The target is the Rho-binding antiterminator from Cytophagales.

Target sequence: MYMTTSAYTPISCTFHGYLESWMKQQQACKIRYRQDDGSSVQVSSRIIDLFSWQGAEYLLMEKGQLIRLERLESVNDTSSLGLEI

Starting binder: MKLIKLSFEEFLALLPANIVDFRAEVKEPGDKTFYAEIREVENEDGEIFYYFQMYRLYDDGSYERYGKIYLDDDEEEAREMFDDRVERVENQ

Predicted structure:
Amino acid sequence: MYMTTSAYTPISCTFHGYLESWMKQQQACKIRYRQDDGSSVQVSSRIIDLFSWQGAEYLLMEKGQLIRLERLESVNDTSSLGLEI
Amino acid sequence: MKLIKLSFEEFLALLPANIVDFRAEVKEPGDKTFYAEIREVENEDGEIFYYFQMYRLYDDGSYERYGKIYLDDDEEEAREMFDDRVERVENQ
Repeated sequence: MYMTTSAYTPISCTFHGYLESWMKQQQACKIRYRQDDGSSVQVSSRIIDLFSWQGAEYLLMEKGQLIRLERLESVNDTSSLGLEI
Repeated sequence: MKLIKLSFEEFLALLPANIVDFRAEVKEPGDKTFYAEIREVENEDGEIFYYFQMYRLYDDGSYERYGKIYLDDDEEEAREMFDDRVERVENQ
């Protein structure tokens, strides 16, 4: 079994790094995420915080949306898996 | 990051509409100045939480986050945390 790209993948670290950079630059981001009913929502907002709470990671938008990182589909056309398209 | 120096009233005018409560103290130049906010935030499933964060404001108009965030789904507990944290700073 080869574990070079699985649960500890650089894709997750890469995507998180993009989020941190965009937050520090106060850049308006195109944020796409999945709601509980399965639908997707896209908003334009700055990221004001990235934090961990009770074992989960969150993104807080300036407009008041609090999104668990696992619900993110893409930010600035970058997939949450760290793939651009 | 660039921050324009603002009066206290102008700084308050930049607060988002989703702020539930806030408190800030403006001091004379050289004194510590803090801004604290509690925001009503909504997660991806429509559930409401209360987010608390404090900021330290510097004389050059820049700011930075101060202390750890606090998140709670109970508004009354979040407000108690807000009051406790603000009171602690005011007594420094």

All structures here are computed rather than measured, and every effect on binding is a judgment drawn from how a prediction model rates the interface.

What happens if we mutate the binder's tyrosine 51 to arginine, in its third strand?

Result: No change in binding is predicted, so the parent stays. Tyr51 hydrogen-bonds to the target's Asp49 and rests against Asp49, Phe51 and Leu60. Arginine keeps that packing and forms a salt bridge instead, apparently an even trade.

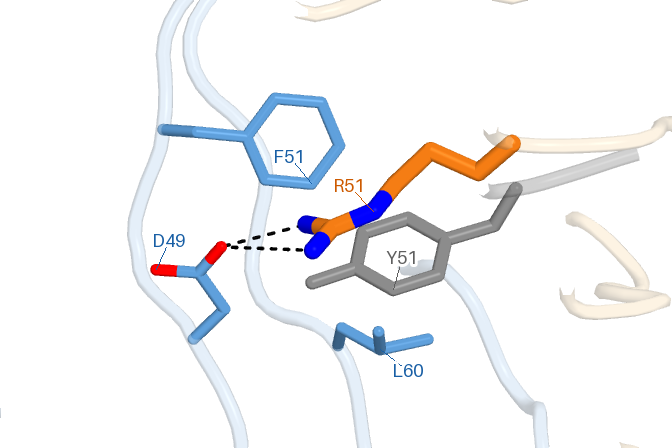
Tyrosine 51 to arginine near the target's Asp49, Phe51 and Leu60, with the old side chain gray, the new one orange and target residues blue. Throughout, dashed lines are the polar contacts of just the one model drawn; a bond that most other predictions lack is treated as absent in the text.

What about glutamate 42 to aspartate, in the second strand, together with tyrosine 51 to leucine?

Result: The modelled interaction is about as strong, and neither mutation is kept. Position 42 pairs with the target's Gly64 and Leu66 through backbone hydrogen bonds, which a shorter side chain preserves. Leucine touches only the target's Phe51 and the binder shifts, yet these losses seem tolerable.

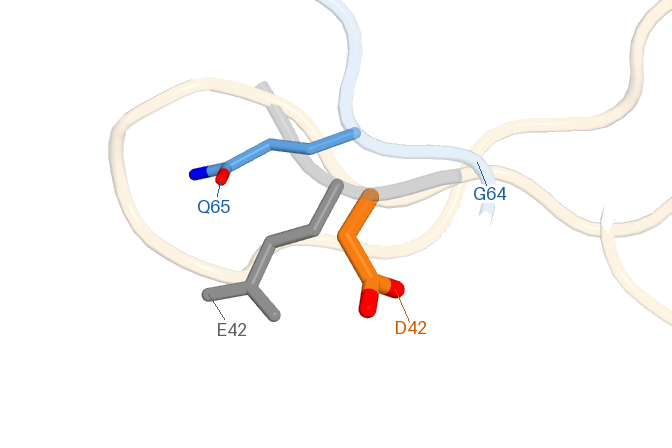
Glutamate 42 to aspartate beside the target's Gly64 and Gln65.

How does valine 41 to threonine fare, in the second strand?

Result: Predicted binding holds level, and valine stays. Val41 lies against the target's Leu60, Gly64 and Leu66. Threonine is more polar but similarly shaped, and still reaches both leucines.

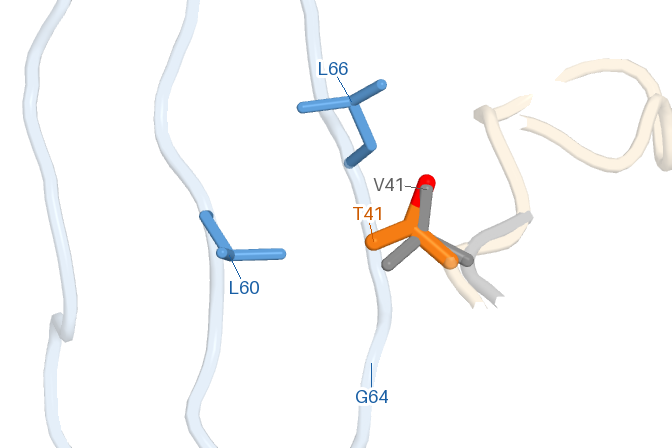
Valine 41 to threonine with the target's Leu60, Gly64 and Leu66.

And asparagine 43 to aspartate, further along that strand?

Result: This step is predicted to strengthen binding and becomes the parent. Asparagine only grazes the target's Leu66, whereas aspartate packs against it and hydrogen-bonds through its backbone to the target's Gln65. The strand may simply sit more snugly.

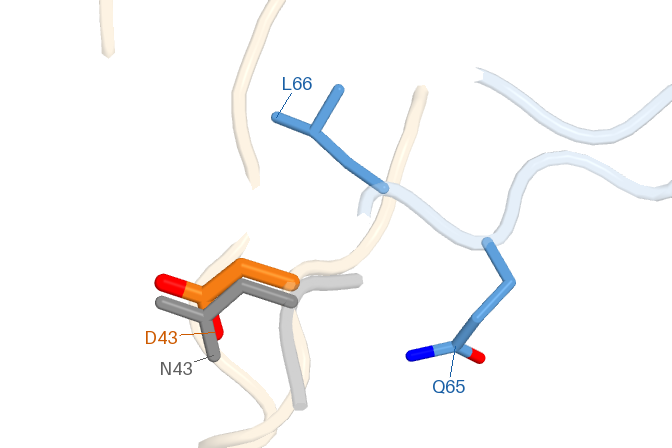
Asparagine 43 to aspartate beside the target's Gln65 and Leu66.

What does tyrosine 70 to phenylalanine do, in the fifth strand?

Result: The model sees little difference, so tyrosine remains. Either ring lies against the target's Trp53, suggesting that the hydroxyl adds little.

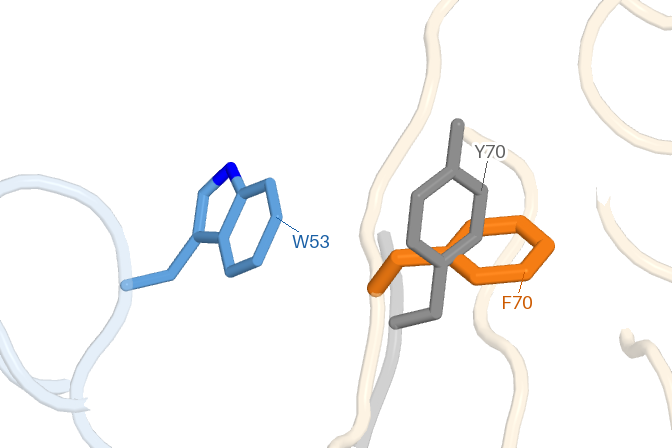
Tyrosine 70 to phenylalanine beside the target's Trp53.

What if we combine asparagine 18 to histidine, in a loop, with valine 41 to histidine?

Result: The design is far less likely to bind, by the model, and is dropped. It cannot be placed reliably on the target. Asn18 only brushed the target's Glu62, Lys63 and Gly64, while Val41 sat against its two leucines. A bulky polar ring at 41 is the likelier cause, though neither mutation is tested alone.

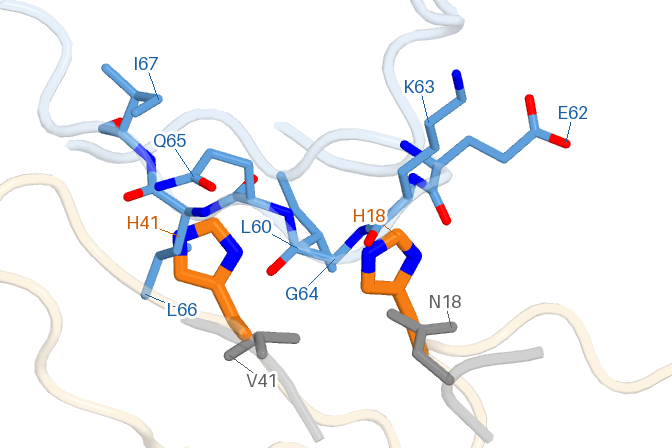
Valine 41 to histidine and asparagine 18 to histidine, laid onto the earlier pose near the target's Leu60 and Glu62 through Ile67.

How about tyrosine 51 to aspartate?

Result: A large predicted loss, and tyrosine stays. No dependable pose emerges. Since arginine and leucine are tolerated here, the trouble is probably a negative charge facing the target's Asp49, beside its hydrophobic Phe51 and Leu60.

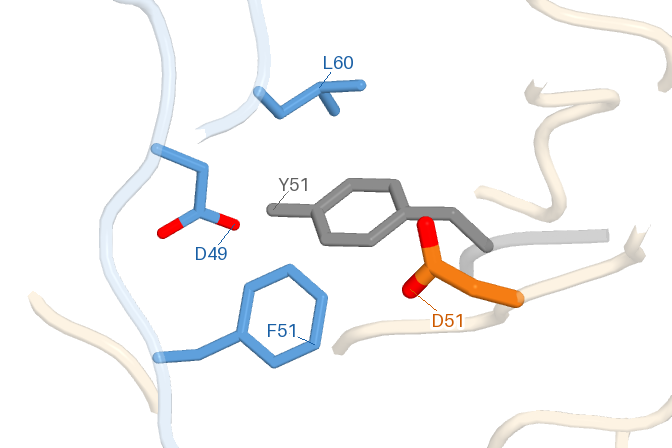
Tyrosine 51 to aspartate near the target's Asp49, Phe51 and Leu60.

What follows from leucine 71 to tryptophan, in the fifth strand?

Result: The variant is expected to be a weaker binder and is set aside. Leucine nestles against the target's Trp53 and Leu66, but with tryptophan the placement becomes uncertain. The double ring may be too large for this spot.

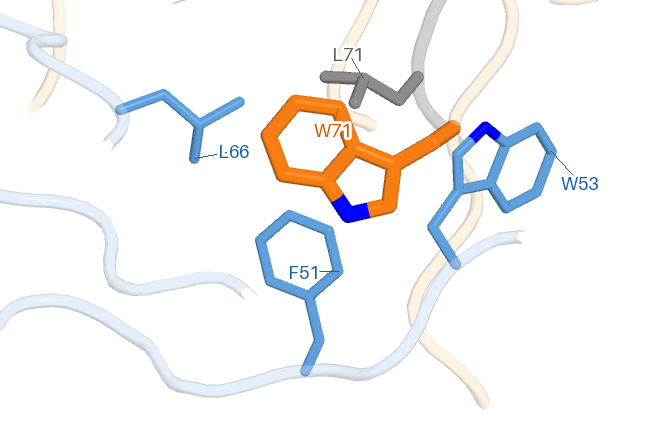
Leucine 71 to tryptophan with the target's Phe51, Trp53 and Leu66.

What about arginine 65 to leucine, in the fourth strand?

Result: The modelled interaction gets much weaker, so arginine stays. It forms a salt bridge with the target's Asp49 and a hydrogen bond to the backbone of Ile48. Leucine can make neither, and the model finds no convincing pose. Other steps lose the Ile48 bond harmlessly, so the charge probably matters more.

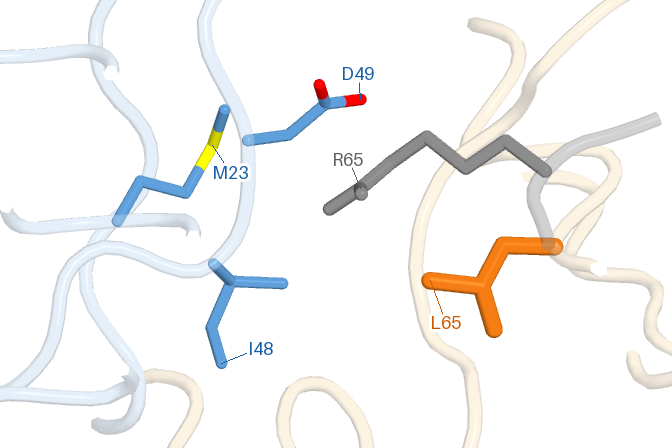
Arginine 65 to leucine, laid onto the earlier pose near the target's Met23, Ile48 and Asp49.

What happens with aspartate 43 to serine plus glutamate 44 to lysine, in the adjoining loop?

Result: The pair is predicted to weaken binding greatly and is discarded. The pose is no longer well defined. Glu44 formed salt bridges with the target's Arg68 and Arg71, which would repel lysine. Losing Asp43 may contribute too, and this step cannot separate the effects.

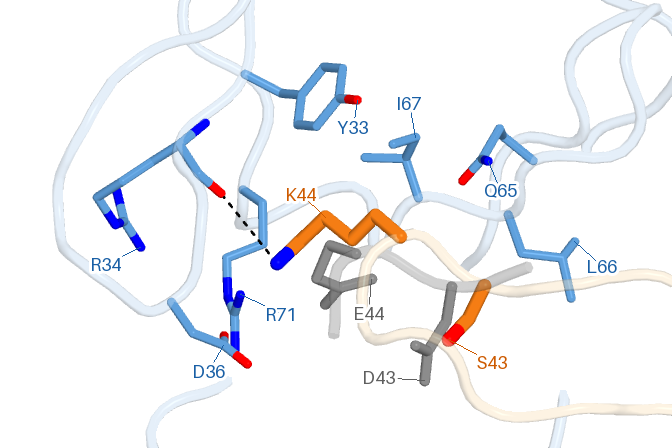
Glutamate 44 to lysine and aspartate 43 to serine near the target's Asp36, Gln65, Leu66 and Arg71.

And aspartate 43 to threonine, alone?

Result: A predicted loss, leaving aspartate in place. Threonine lacks the bond to the target's Gln65 and scarcely reaches Leu66, while the binder's Glu44 loses its backbone pairing with Leu66. Like asparagine, it seems to seat the strand less well.

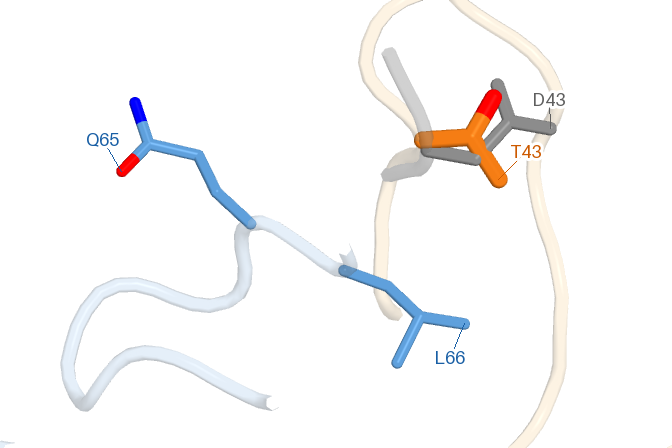
Aspartate 43 to threonine beside the target's Gln65 and Leu66.

How do lysine 2 to histidine, in the opening loop, and tyrosine 51 to methionine fare together?

Result: Expected binding is about the same, and the parent stands. Position 2 has no lasting contact either way. Methionine touches the target's Leu60 but gives up Asp49 and Phe51, again suggesting that tyrosine's hydrogen bond is dispensable.

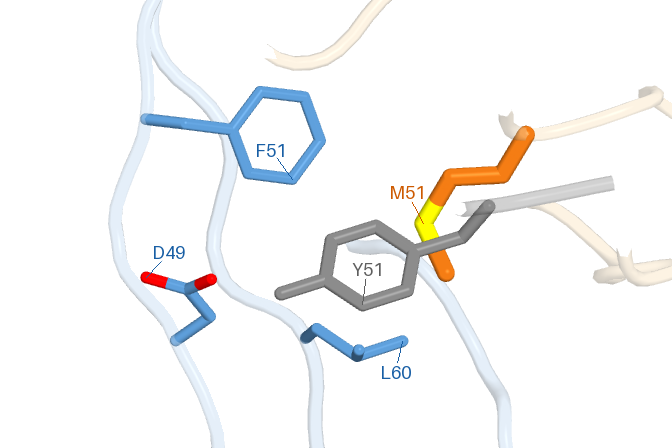
Tyrosine 51 to methionine near the target's Asp49, Phe51 and Leu60.

What about leucine 14 to serine, in the first helix, with glutamine 53 to arginine, in the third strand?

Result: The design is more likely to bind, by the model, and both mutations carry forward. Two glancing contacts become polar bonds: Ser14 hydrogen-bonds to the target's Arg46, and Arg53 forms a salt bridge with its Asp49. The binder's Pro16 also meets the target's Lys63. Either mutation, or both, could account for the gain.

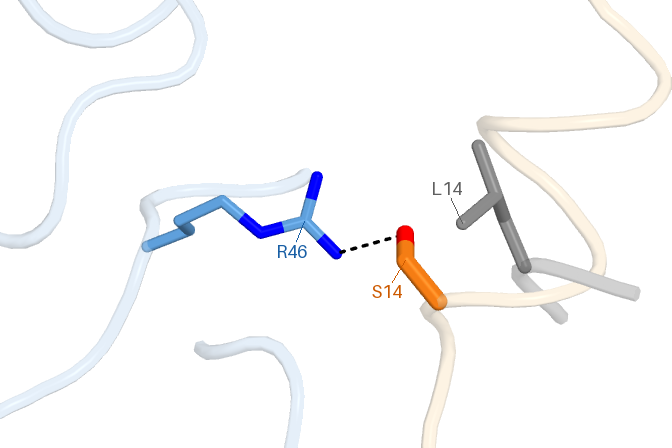
Leucine 14 to serine beside the target's Arg46.

What does lysine 2 to arginine do?

Result: Predicted binding scarcely moves, and lysine stays. Neither side chain engages the target consistently, so there is little to gain or lose.

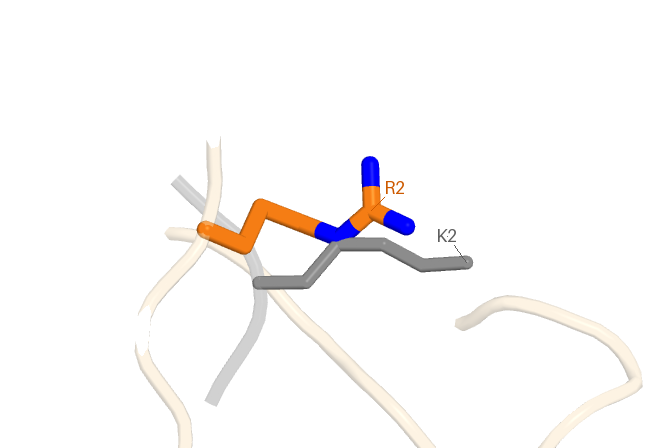
Lysine 2 to arginine, with no target residue close enough to draw.

What if we pair leucine 15 to isoleucine, in a loop, with leucine 71 to tyrosine?

Result: This is expected to be a much weaker binder and is not kept. Yet Ile15 packs against the target's Ile48, which leucine only skimmed, and Tyr71 adds the target's Phe51 and Tyr58 and a backbone hydrogen bond to Trp53. These contacts do not explain the loss. The earlier tryptophan result hints that large rings suit position 71 poorly, but Ile15 may share the blame.

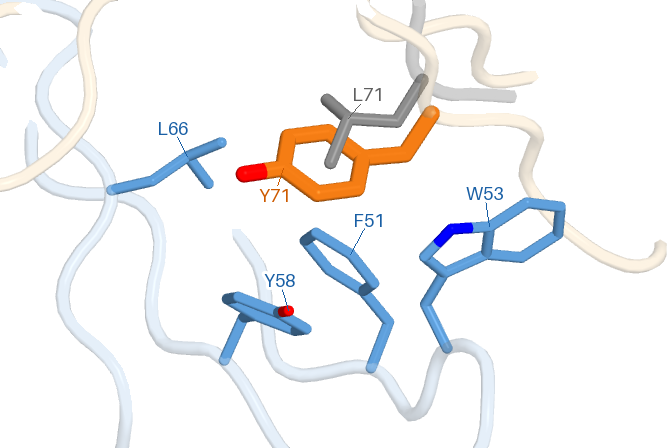
Leucine 71 to tyrosine with the target's Phe51, Trp53, Tyr58 and Leu66.

How about leucine 6 to tyrosine, in the opening loop?

Result: The model finds no real change, so leucine remains. Both rest against the target's Gln26. The backbone hydrogen bond to Gln26 disappears, perhaps offset as the binder's Arg65 regains its bond to the target's Ile48.

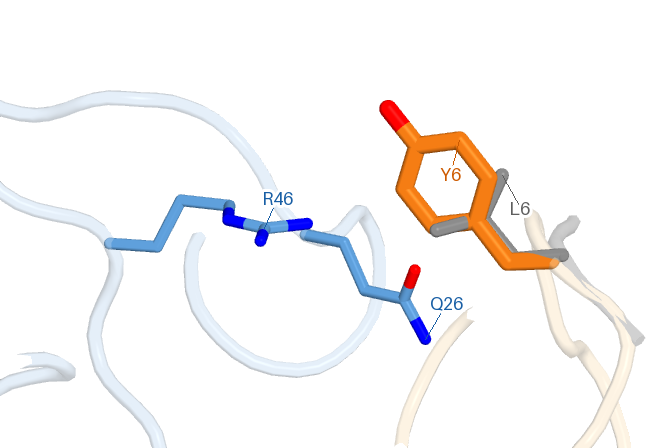
Leucine 6 to tyrosine near the target's Gln26 and Arg46.

And leucine 3 to phenylalanine, in the same loop?

Result: The modelled interaction gets stronger, giving a new parent. Leucine hardly reaches the target's Lys24 and Gln26, while the broader ring covers both and Met23. The binder's Ile4 also pairs its backbone with Lys24, suggesting that the ring helps anchor the loop to this helix.

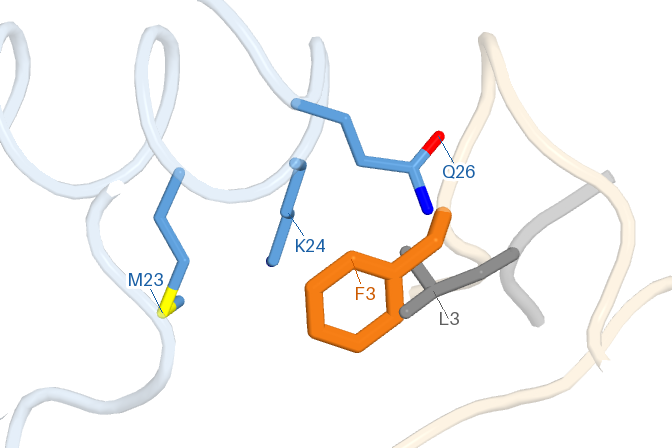
Leucine 3 to phenylalanine with the target's Met23, Lys24 and Gln26.

What comes of lysine 5 to glycine, also in that loop, with phenylalanine 49 to leucine, in the third strand?

Result: A predicted gain, and both mutations are kept. Glycine gives up packing against the target's Gln26 but retains the backbone hydrogen bond. Leu49 just brushes the target's Leu66, where phenylalanine had no regular contact. The binder's Ile4 and Glu44 gain packing with the target's Gln25 and Arg68, respectively. Glycine may let the loop settle closer, but neither mutation is isolated.

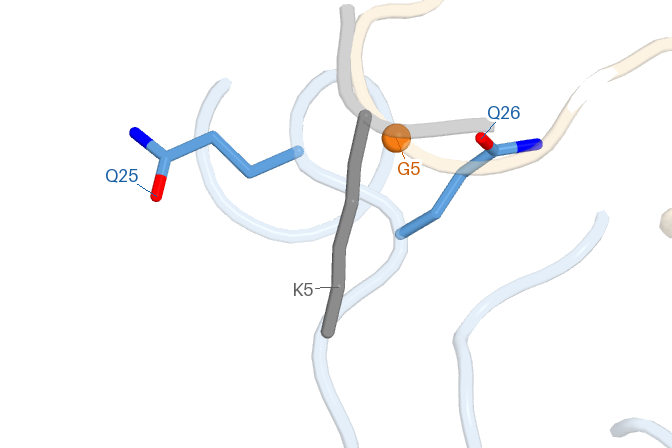
Lysine 5 to glycine beside the target's Gln25 and Gln26.

The best design carries Phe3, Gly5, Ser14, Asp43, Leu49 and Arg53. It has a confidently modelled interface and is predicted to bind far more strongly than the starting binder.

Final sequence: MKFIGLSFEEFLASLPANIVDFRAEVKEPGDKTFYAEIREVEDEDGEILYYFRMYRLYDDGSYERYGKIYLDDDEEEAREMFDDRVERVENQ

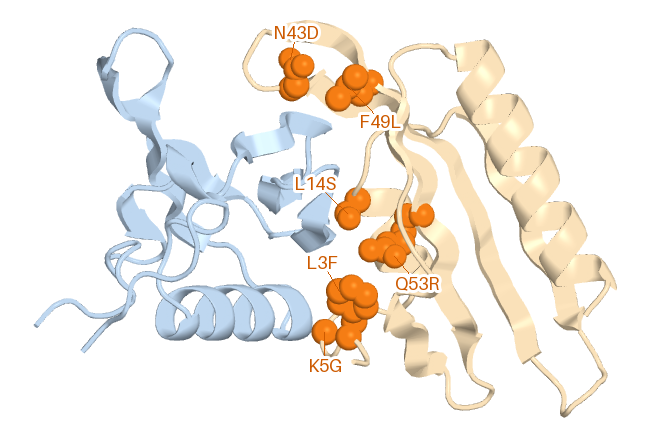
The whole final complex, with the target pale blue, the binder pale orange and side chains that differ from the start as orange spheres.

So what does this target want? The predictions favor a binder strand paired with the target's Gly64 to Leu66, with a small branched side chain at binder position 41, aspartate at 43 and an acid at 44 facing the target's Arg71. Around the target's Asp49, they favor arginine at 65 and probably at 53, while binder position 51 accepts several neutral or positive side chains.

The target's Phe51, Trp53 and Leu66 suit leucine at 71, with an aromatic ring at 70. Its Met23, Lys24 and Gln26 suit phenylalanine at 3, and its Arg46 may welcome a small polar partner at 14.

The predictions argue against an acid at 51, leucine at 65, threonine at 43 and large rings at 71. Histidine at 41 and lysine at 44 also look risky, though each was tried only alongside another mutation.